The target is the major tail protein, or possibly one domain of it: MASIVYNSMLDDLVKGNINFGSDAFKVMLVTSSYTANKDTHMKRSDTTAGEVTGTGYTAGGQTTTVTCTKDTAFDREDLTFSTVTWTSATITANAAIIYKSRNGAASADELVAYVDFGQNVSSTNANFAVSFSSPLRFQN

The starting binder is a 66-residue minibinder: DDPTVHVFEFLIQDESKGGRQENLIFASLSPMTEEVIDAVLEEASDYSDEARAELRAEMEEILAAQ

Computed backbone of the complex, before any changes:
């Protein structure tokens, strides 16, 4: 499954439901049982049936810090997401999902992006990390 | 083993497709390398030469910063 930015994120952003400068964000892991739908998946509840289980992984995933940087030389805004790590983990994941966490029901949490790993990635009592090596960009 | 999934996010604008902007998100088990650059460009094979050149230039900057 190709990586996507969910179409609902654009709507949530312009309506003020997502504020990358101040809201809390998390990265969750899913297996290949989750098939992302760019058009119809909008909330974390659409993804939870495919969420990874295993030692060292807690449902909902890990917090990522978002840094927003205005770049006037390139007419864009850059969103940098911090590395997330599951320690002492025994898990297998096919993809990661970035979402806004409201610390409540999965049906309330807005989706941002789905990152296809292109393969199963496993750890066995080891660190499993997802590192964001370039920013998500909005360019005018 | 301690796997790290390295996520690279690119914004591509291709004038041959009417100037449409697209997100290209690529995941690798290694940091940026020449092999990763080749894999990303293979995924972007439908883009114009100009768009692919810009994408390569950005990846070369990431590689150099490592």
């Amino acid at each position: 499954m190709a990586s996507i930015v969910y179409n609902s994120m654009l709507d949530d952003l312009v309506k003020g439901n997502i504020n990358f400068g101040s809201d809390a964000f998390k990265v969750m892991l899913v297996t290949s049982s989750y098939t992302a739908n760019k058009d119809t998946h909008m909330k974390r509840s659409d993804t939870t049936a495919g969420e990874v289980t295993g030692t060292g992984y807690t449902a909902g995933g890990q917090t990522t810090t978002v840094t927003c940087t205005k770049d006037t030389a390139f007419d864009r805004e850059d969103l940098t997401f911090s590395t997330v790590t599951w320690t002492s983990a025994t898990i297998t994941a096919n993809a990661a999902i970035i979402y806004k966490s409201r610390n409540g029901a999965a049906s309330a949490d807005e989706l941002v992006a789905y990152v296809d790993f292109g393969q199963n990635v496993s750890s066995t009592n080891a660190n499993f990390a997802v590192s964001f090596s370039s920013p998500l960009r909005f360019q005018n | 083993d301690d796997p790290t999934v390295h996520v690279f996010e690119f914004l591509i604008q291709d004038e041959s497709k009417g100037g449409r902007q697209e997100n290209l998100i690529f995941a690798s088990l290694s940091p940026m390398t020449e092999e990763v650059i080749d894999a990303v460009l293979e995924e972007a094979s439908d883009y114009s030469d100009e768009a692919r050149a810009e994408l390569r230039a950005e990846m070369e900057e990431i590689l150099a910063a490592q």

The site consists mainly of target strands running through Val115 to Gln139, together with Ser3 to Val5 near the target's N-terminus. The binder's first strand pairs backbone to backbone with the target from Ala129 to Ser133, and its second strand lies alongside. None of these binders has been made or assayed, so every structure and binding effect is computed. Each mutant is built from, and compared with, the best design so far, the incumbent.

## Mutant 1: position 25

Is binding preserved with glutamine in place of the binder's Ile25? Prediction: no, it is reduced.

Ile25, on the second strand, rests against target Ser3 and Val115. Glutamine hydrogen-bonds to Ser3 but leaves Val115, and binder Glu9 loses touch with target Pro135. The new bond apparently cannot repay the lost hydrophobic contact.

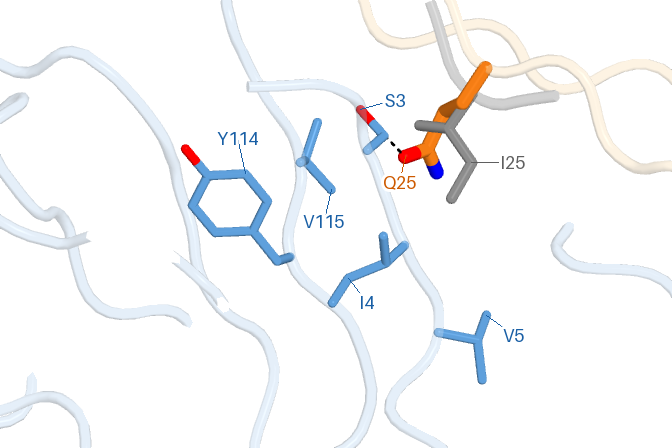
Glutamine in place of Ile25 near target Ser3 and Val115, with the old side chain gray, the new one orange and target residues blue. Here and below, any dashes link polar atoms that lie close in one sampled model; the text goes by what most predictions agree on, which may be fewer bonds.

## Mutant 2: position 6

Is the binder better, worse or the same with leucine in place of His6? Prediction: much worse.

His6, on the first strand, only grazes target Ser131 and Ser133, yet the mutant has no reliable docked structure. Such slight contacts do not explain the loss.

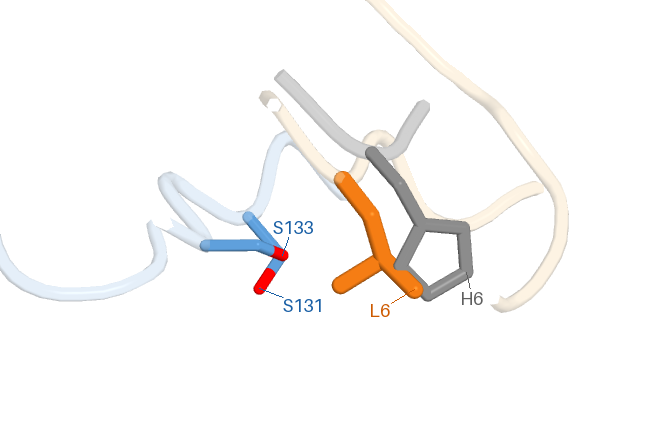
Leucine in place of His6, overlaid on the incumbent's pose, near target Ser131 and Ser133.

## Mutant 3: positions 11 and 58

Would lysine in place of Leu11, with glutamine in place of Glu58, disrupt binding? Prediction: yes, binding weakens.

Leu11 lies against target Arg137 and Gln139. Lysine stays on Arg137 and bonds to its backbone, but gives up Gln139. On the second helix, Glu58's salt bridge to Arg137 disappears, and binder Glu9 again leaves target Pro135. Removing a negative charge and adding a positive one beside an arginine is plausibly unfavorable, though we cannot separate the two.

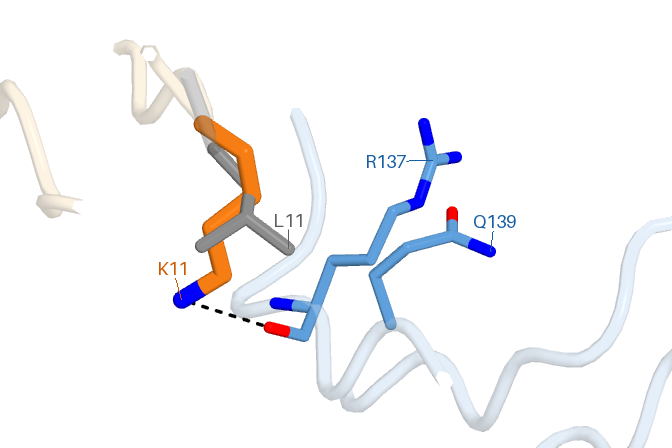
Lysine in place of Leu11, near target Arg137 and Gln139.

## Mutant 4: position 21

Would we regret ordering threonine in place of Gln21? Prediction: not really; binding is about unchanged.

Gln21, on the second strand, hydrogen-bonds to the backbone of target Gln139. The shorter threonine makes no lasting contact, so that bond seems to contribute little.

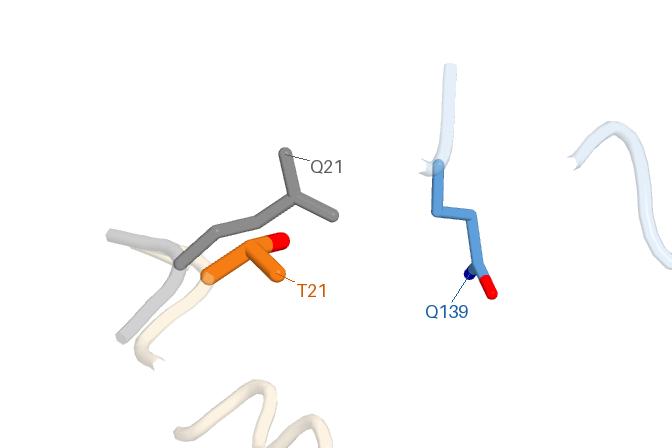
Threonine in place of Gln21, near target Gln139.

## Mutant 5: positions 1 and 4

Do tyrosine in place of Asp1 and tryptophan in place of Thr4 make a better binder? Prediction: no, a far poorer one.

Asp1 brushes target Ala126 and Asn127, while Thr4 sits against Ala129. With both aromatics present, no dependable complex emerges. Their bulk may disturb the strand pairing, but either could be responsible.

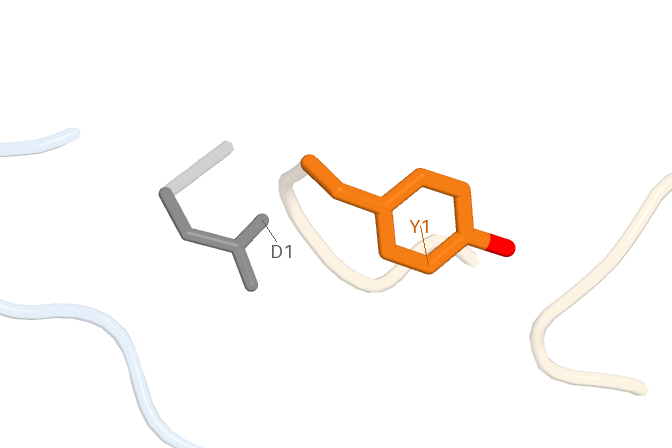
Tyrosine in place of Asp1, overlaid on the incumbent's pose, with no target residue close enough to draw.

## Mutant 6: position 7

Does binding survive asparagine in place of Val7? Prediction: no, it falls sharply.

Val7 nestles against target Val115 and Phe132 while its backbone bonds to Ser131 and Ser133. The mutant cannot be placed with confidence. Asparagine probably suffers by bringing a polar amide into a greasy spot, and it also favors strands less than valine does.

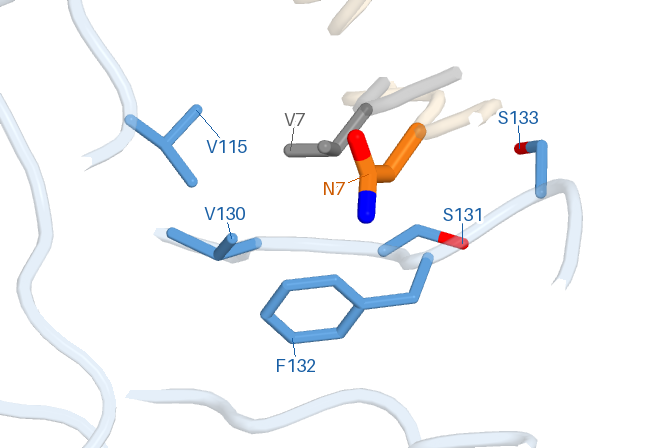
Asparagine in place of Val7, overlaid on the incumbent's pose, near target Val115 and Phe132.

## Mutant 7: positions 7 and 58

Is asparagine in place of Val7, with alanine in place of Glu58, better, worse or the same? Prediction: much worse.

Alanine cannot form Glu58's salt bridge to target Arg137, and again the pose is uncertain. Since the asparagine alone does this much damage, we learn little about position 58.

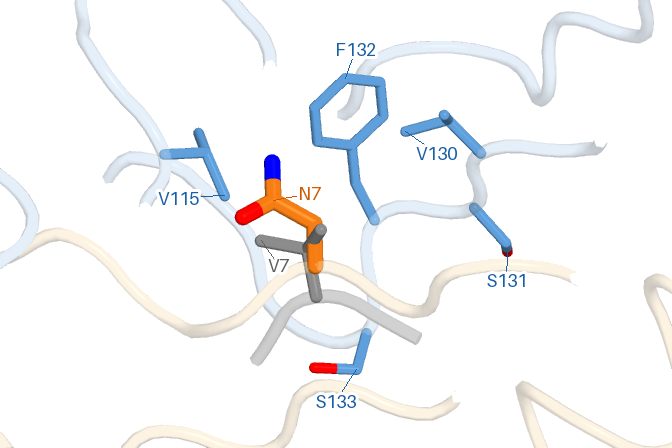
Asparagine in place of Val7, near target Val115, Ser131 and Phe132.

## Mutant 8: position 5

Would glutamate in place of the binder's Val5 disrupt binding? Prediction: yes, severely.

This valine contacts target Phe117, Val121 and Phe128, and its backbone pairs with Ala129 and Ser131. Glutamate yields no convincing complex, most likely because burying a charge among hydrophobic side chains is costly.

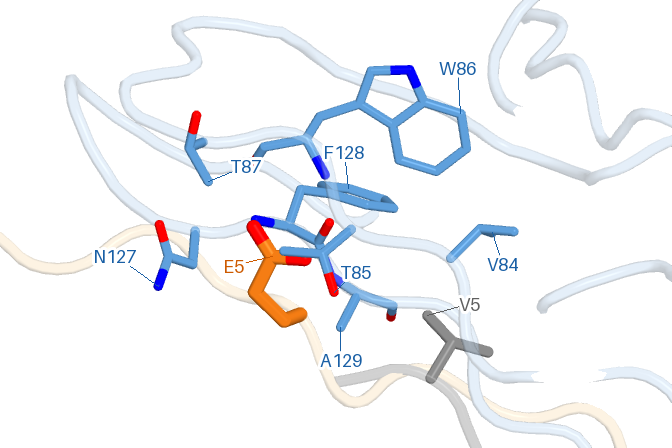
Glutamate in place of binder Val5, overlaid on the incumbent's pose, with target Trp86, Phe128 and Ala129 among the residues drawn.

## Mutant 9: position 7

Would we regret threonine in place of Val7? Prediction: probably; binding gets worse.

Threonine has valine's shape, with a hydroxyl replacing a methyl. It keeps the backbone pairing and target Val115, and adds a bond to the Ser131 backbone, but loses Phe132. Binder Val5 also slips off target Phe128, and Glu9 off Pro135. Even modest polarity seems to loosen the packing here.

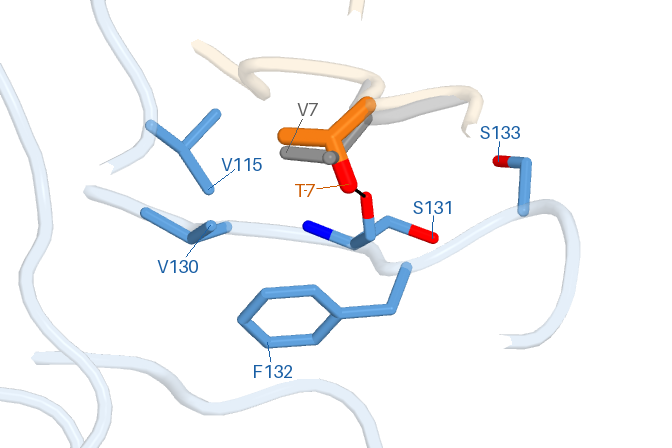
Threonine in place of Val7, near target Val115, Ser131 and Phe132.

## Mutant 10: positions 7 and 29

Do glutamate in place of Val7 and arginine in place of Leu29 improve on the incumbent? Prediction: no, binding is far poorer.

Loop residue Leu29 leans on target Gln119 and Val121. Both mutations put charges where nonpolar side chains were packed, and no trustworthy pose results. Earlier mutants make position 7 a suspect, but the arginine's share is unknown.

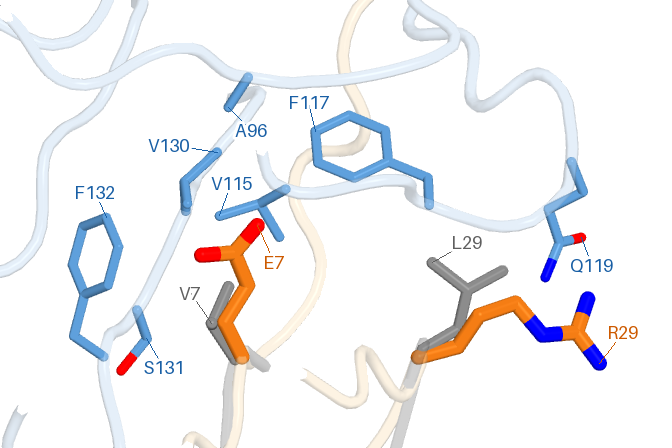
Glutamate in place of Val7 and arginine in place of Leu29, overlaid on the incumbent's pose, near target Val115, Phe117, Gln119 and Phe132.

## Mutant 11: positions 2 and 8

Is binding retained with glutamate in place of Asp2 and serine in place of Phe8? Prediction: no, it is reduced.

Glutamate still touches target Asn127 but lacks Asp2's hydrogen bond to its backbone. Phe8 covers target Ser133, which the small serine hardly reaches, and binder Glu9 leaves target Pro135. Either mutation could account for the decline.

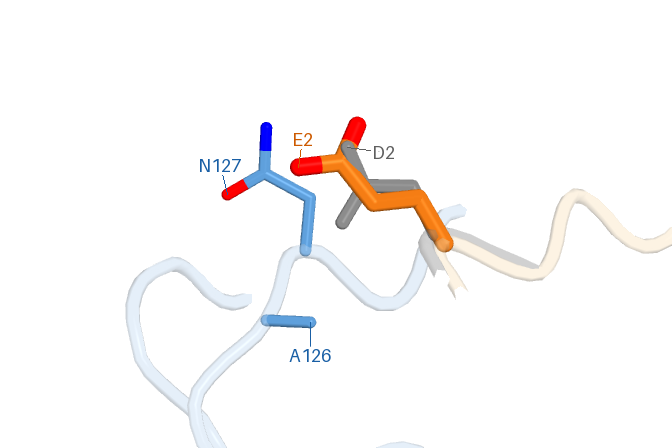
Glutamate in place of Asp2, near target Ala126 and Asn127.

## Mutant 12: position 23

Is tyrosine in place of Asn23 better, worse or the same for binding? Prediction: better.

From the second strand, Asn23 scarcely reaches the target's Val5, Leu136 and Arg137. Tyrosine packs against that Val5 and Leu136 and hydrogen-bonds to the Arg137 backbone, so its ring seems to fill an underused hydrophobic patch. Binder Glu9 loses target Pro135 here too, so that contact is evidently dispensable. This mutant becomes the incumbent.

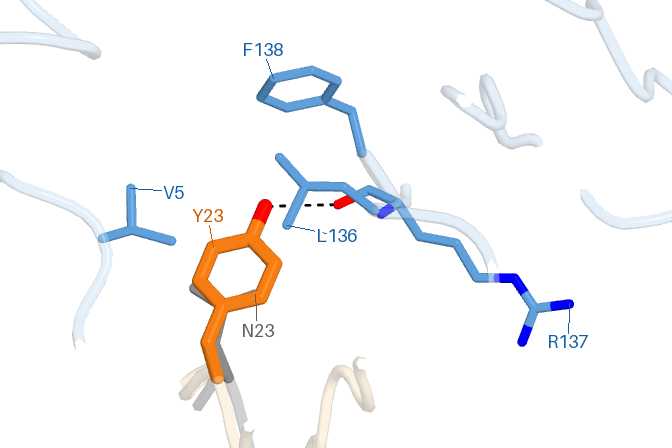
Tyrosine in place of Asn23, near target Val5, Leu136 and Arg137.

## Mutant 13: positions 3 and 6

Would glutamine in place of Pro3, with valine in place of His6, disrupt binding? Prediction: no, binding looks undisturbed.

Glutamine keeps Pro3's contacts with target Val121, Ser123 and Ala129 but loses Phe128. Unlike proline it has a backbone NH, and it gains a backbone bond with Asn127, perhaps an even trade. Valine, like His6, only skims Ser131 and Ser133. Its stronger preference for strands might be why it passes where leucine does not. Neither mutation is kept.

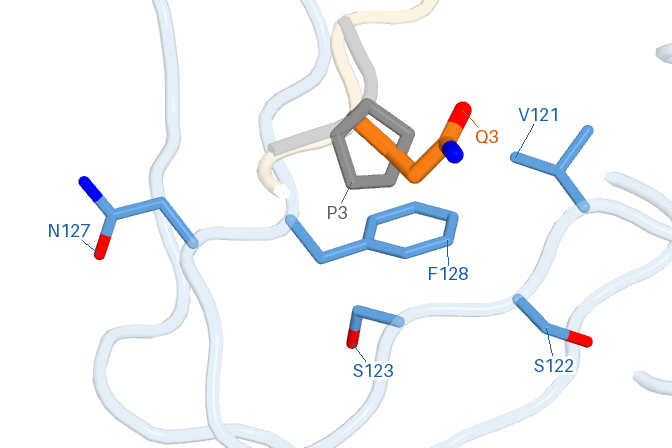
Glutamine in place of Pro3, near target Val121, Ser123, Asn127 and Phe128.

## Mutant 14: position 49

Would we regret proline in place of Asp49? Prediction: not really; binding stays about level.

Neither side chain engages the target from this spot on the second helix. Binder Glu9 regains target Pro135 without evident benefit, and the incumbent stands.

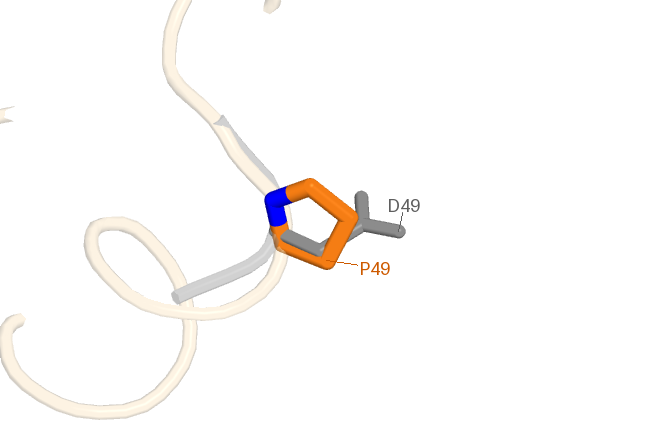
Proline in place of Asp49, with no target residue close enough to draw.

## Mutant 15: positions 9 and 63

Do alanine in place of Glu9 and arginine in place of Leu63 give a better binder? Prediction: yes, they do.

Alanine preserves Glu9's backbone hydrogen bond to target Ser134 but not its packing on Leu136. Position 63, on the second helix, makes no steady target contact either way. Removing a charge beside Leu136 may help, but the contacts show no gain and neither mutation is tested alone. Both pass into the new incumbent.

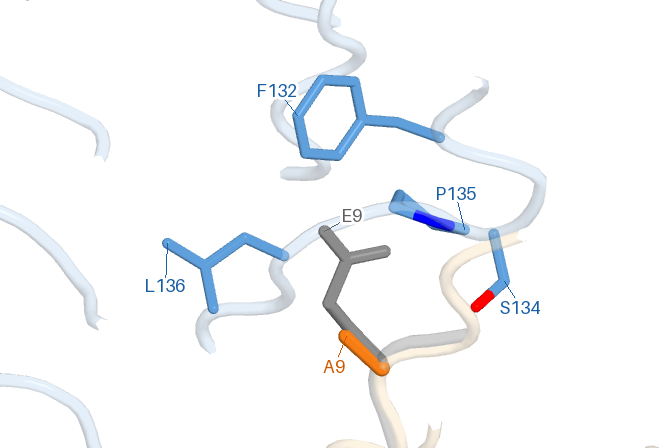
Alanine in place of Glu9, near target Ser134, Pro135 and Leu136.

## Mutant 16: position 23

Is binding preserved with glutamate in place of Tyr23? Prediction: no, it drops.

Glutamate still bonds to the backbone of target Arg137 but abandons the target's Val5 and Leu136. Binder Ala9 now touches Leu136, without making up the difference. This suggests that tyrosine's value lies largely in its ring.

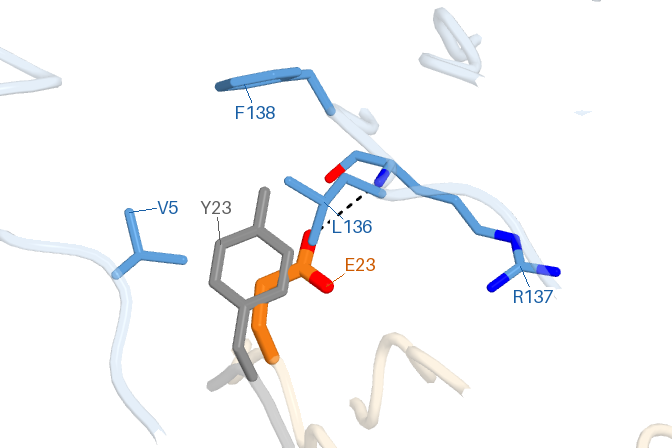
Glutamate in place of Tyr23, near target Val5, Leu136 and Arg137.

## Mutant 17: position 3

Is valine in place of Pro3 better, worse or the same? Prediction: about the same.

Valine holds on to target Val121, Phe128 and Ala129, loses Ser123, and adds a backbone bond with Asn127. This loop position appears accommodating, and proline stays.

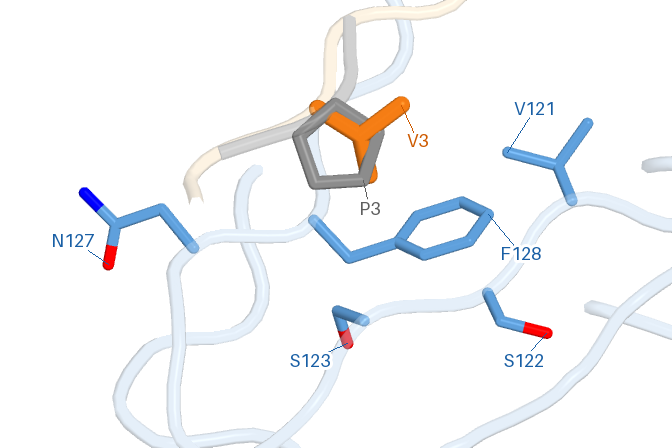
Valine in place of Pro3, near target Val121, Ser123, Asn127 and Phe128.

## Mutant 18: position 1

Would glutamate in place of Asp1 disrupt binding? Prediction: no, it looks much the same.

Asp1 lightly touches target Ser122, Ala126 and Asn127, and glutamate only Ala126. A like-charged swap at the fringe appears to matter little, and it is not adopted.

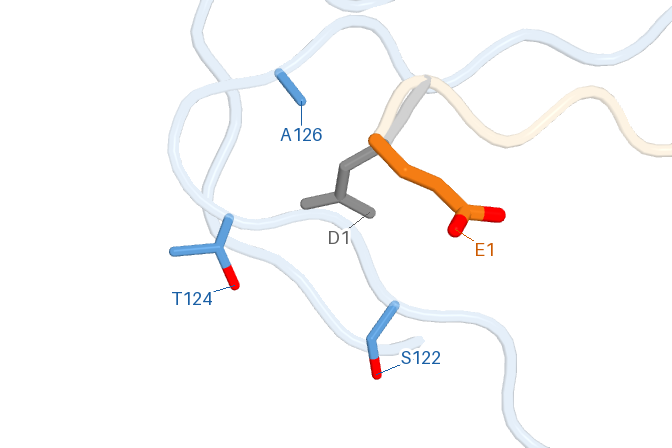
Glutamate in place of Asp1, near target Ser122, Thr124 and Ala126.

## Mutant 19: positions 4 and 7

Would we regret arginine in place of Thr4 together with alanine in place of Val7? Prediction: very likely; binding gets far worse.

No reliable pose remains. Alanine may be too small to reach target Val115 and Phe132 as valine does, and arginine may fit poorly where Thr4 meets Ala129. We cannot apportion the blame.

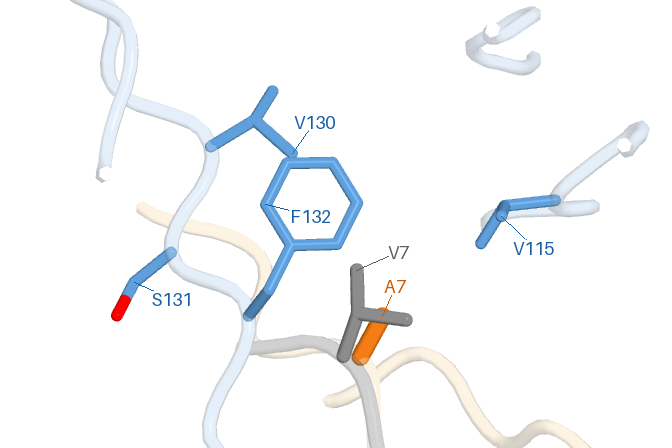
Alanine in place of Val7, overlaid on the incumbent's pose, near target Val115 and Phe132.

## What does this target want?

The best design overall is mutant 15, which carries Ala9, Tyr23 and Arg63: DDPTVHVFAFLIQDESKGGRQEYLIFASLSPMTEEVIDAVLEEASDYSDEARAELRAEMEEIRAAQ

Its interface is confidently modelled, and it is predicted to bind far better than the starting design.

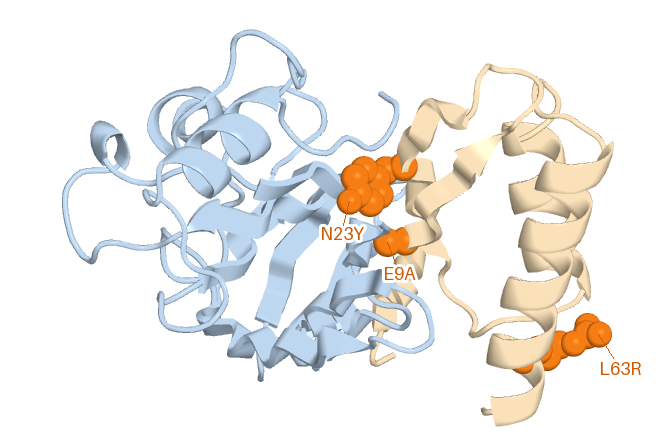
The final complex, with the target pale blue, the binder pale orange and side chains that differ from the start as orange spheres.

The predictions favor a strand paired with target Ala129 to Ser133, with nonpolar side chains covering the neighboring hydrophobic surface. Binder Val5 meets Phe117, Val121 and Phe128, Val7 meets Val115 and Phe132, and Ile25 also covers Val115. At position 23 they favor tyrosine, reaching the target's Val5 and Leu136. Ala9 and Arg63 are favored as a pair.

They argue against polar or charged replacements at binder positions 5, 7 and 25, even ones that add a hydrogen bond, and against glutamate at 23 and leucine at 6. Asp2, Thr4, Phe8, Leu11, Leu29 and the Glu58 salt bridge to target Arg137 are prudent to keep, although they are only ever changed in pairs. Positions 3, 21 and 49 look tolerant of the substitutions tried, as does position 1 of a conservative one.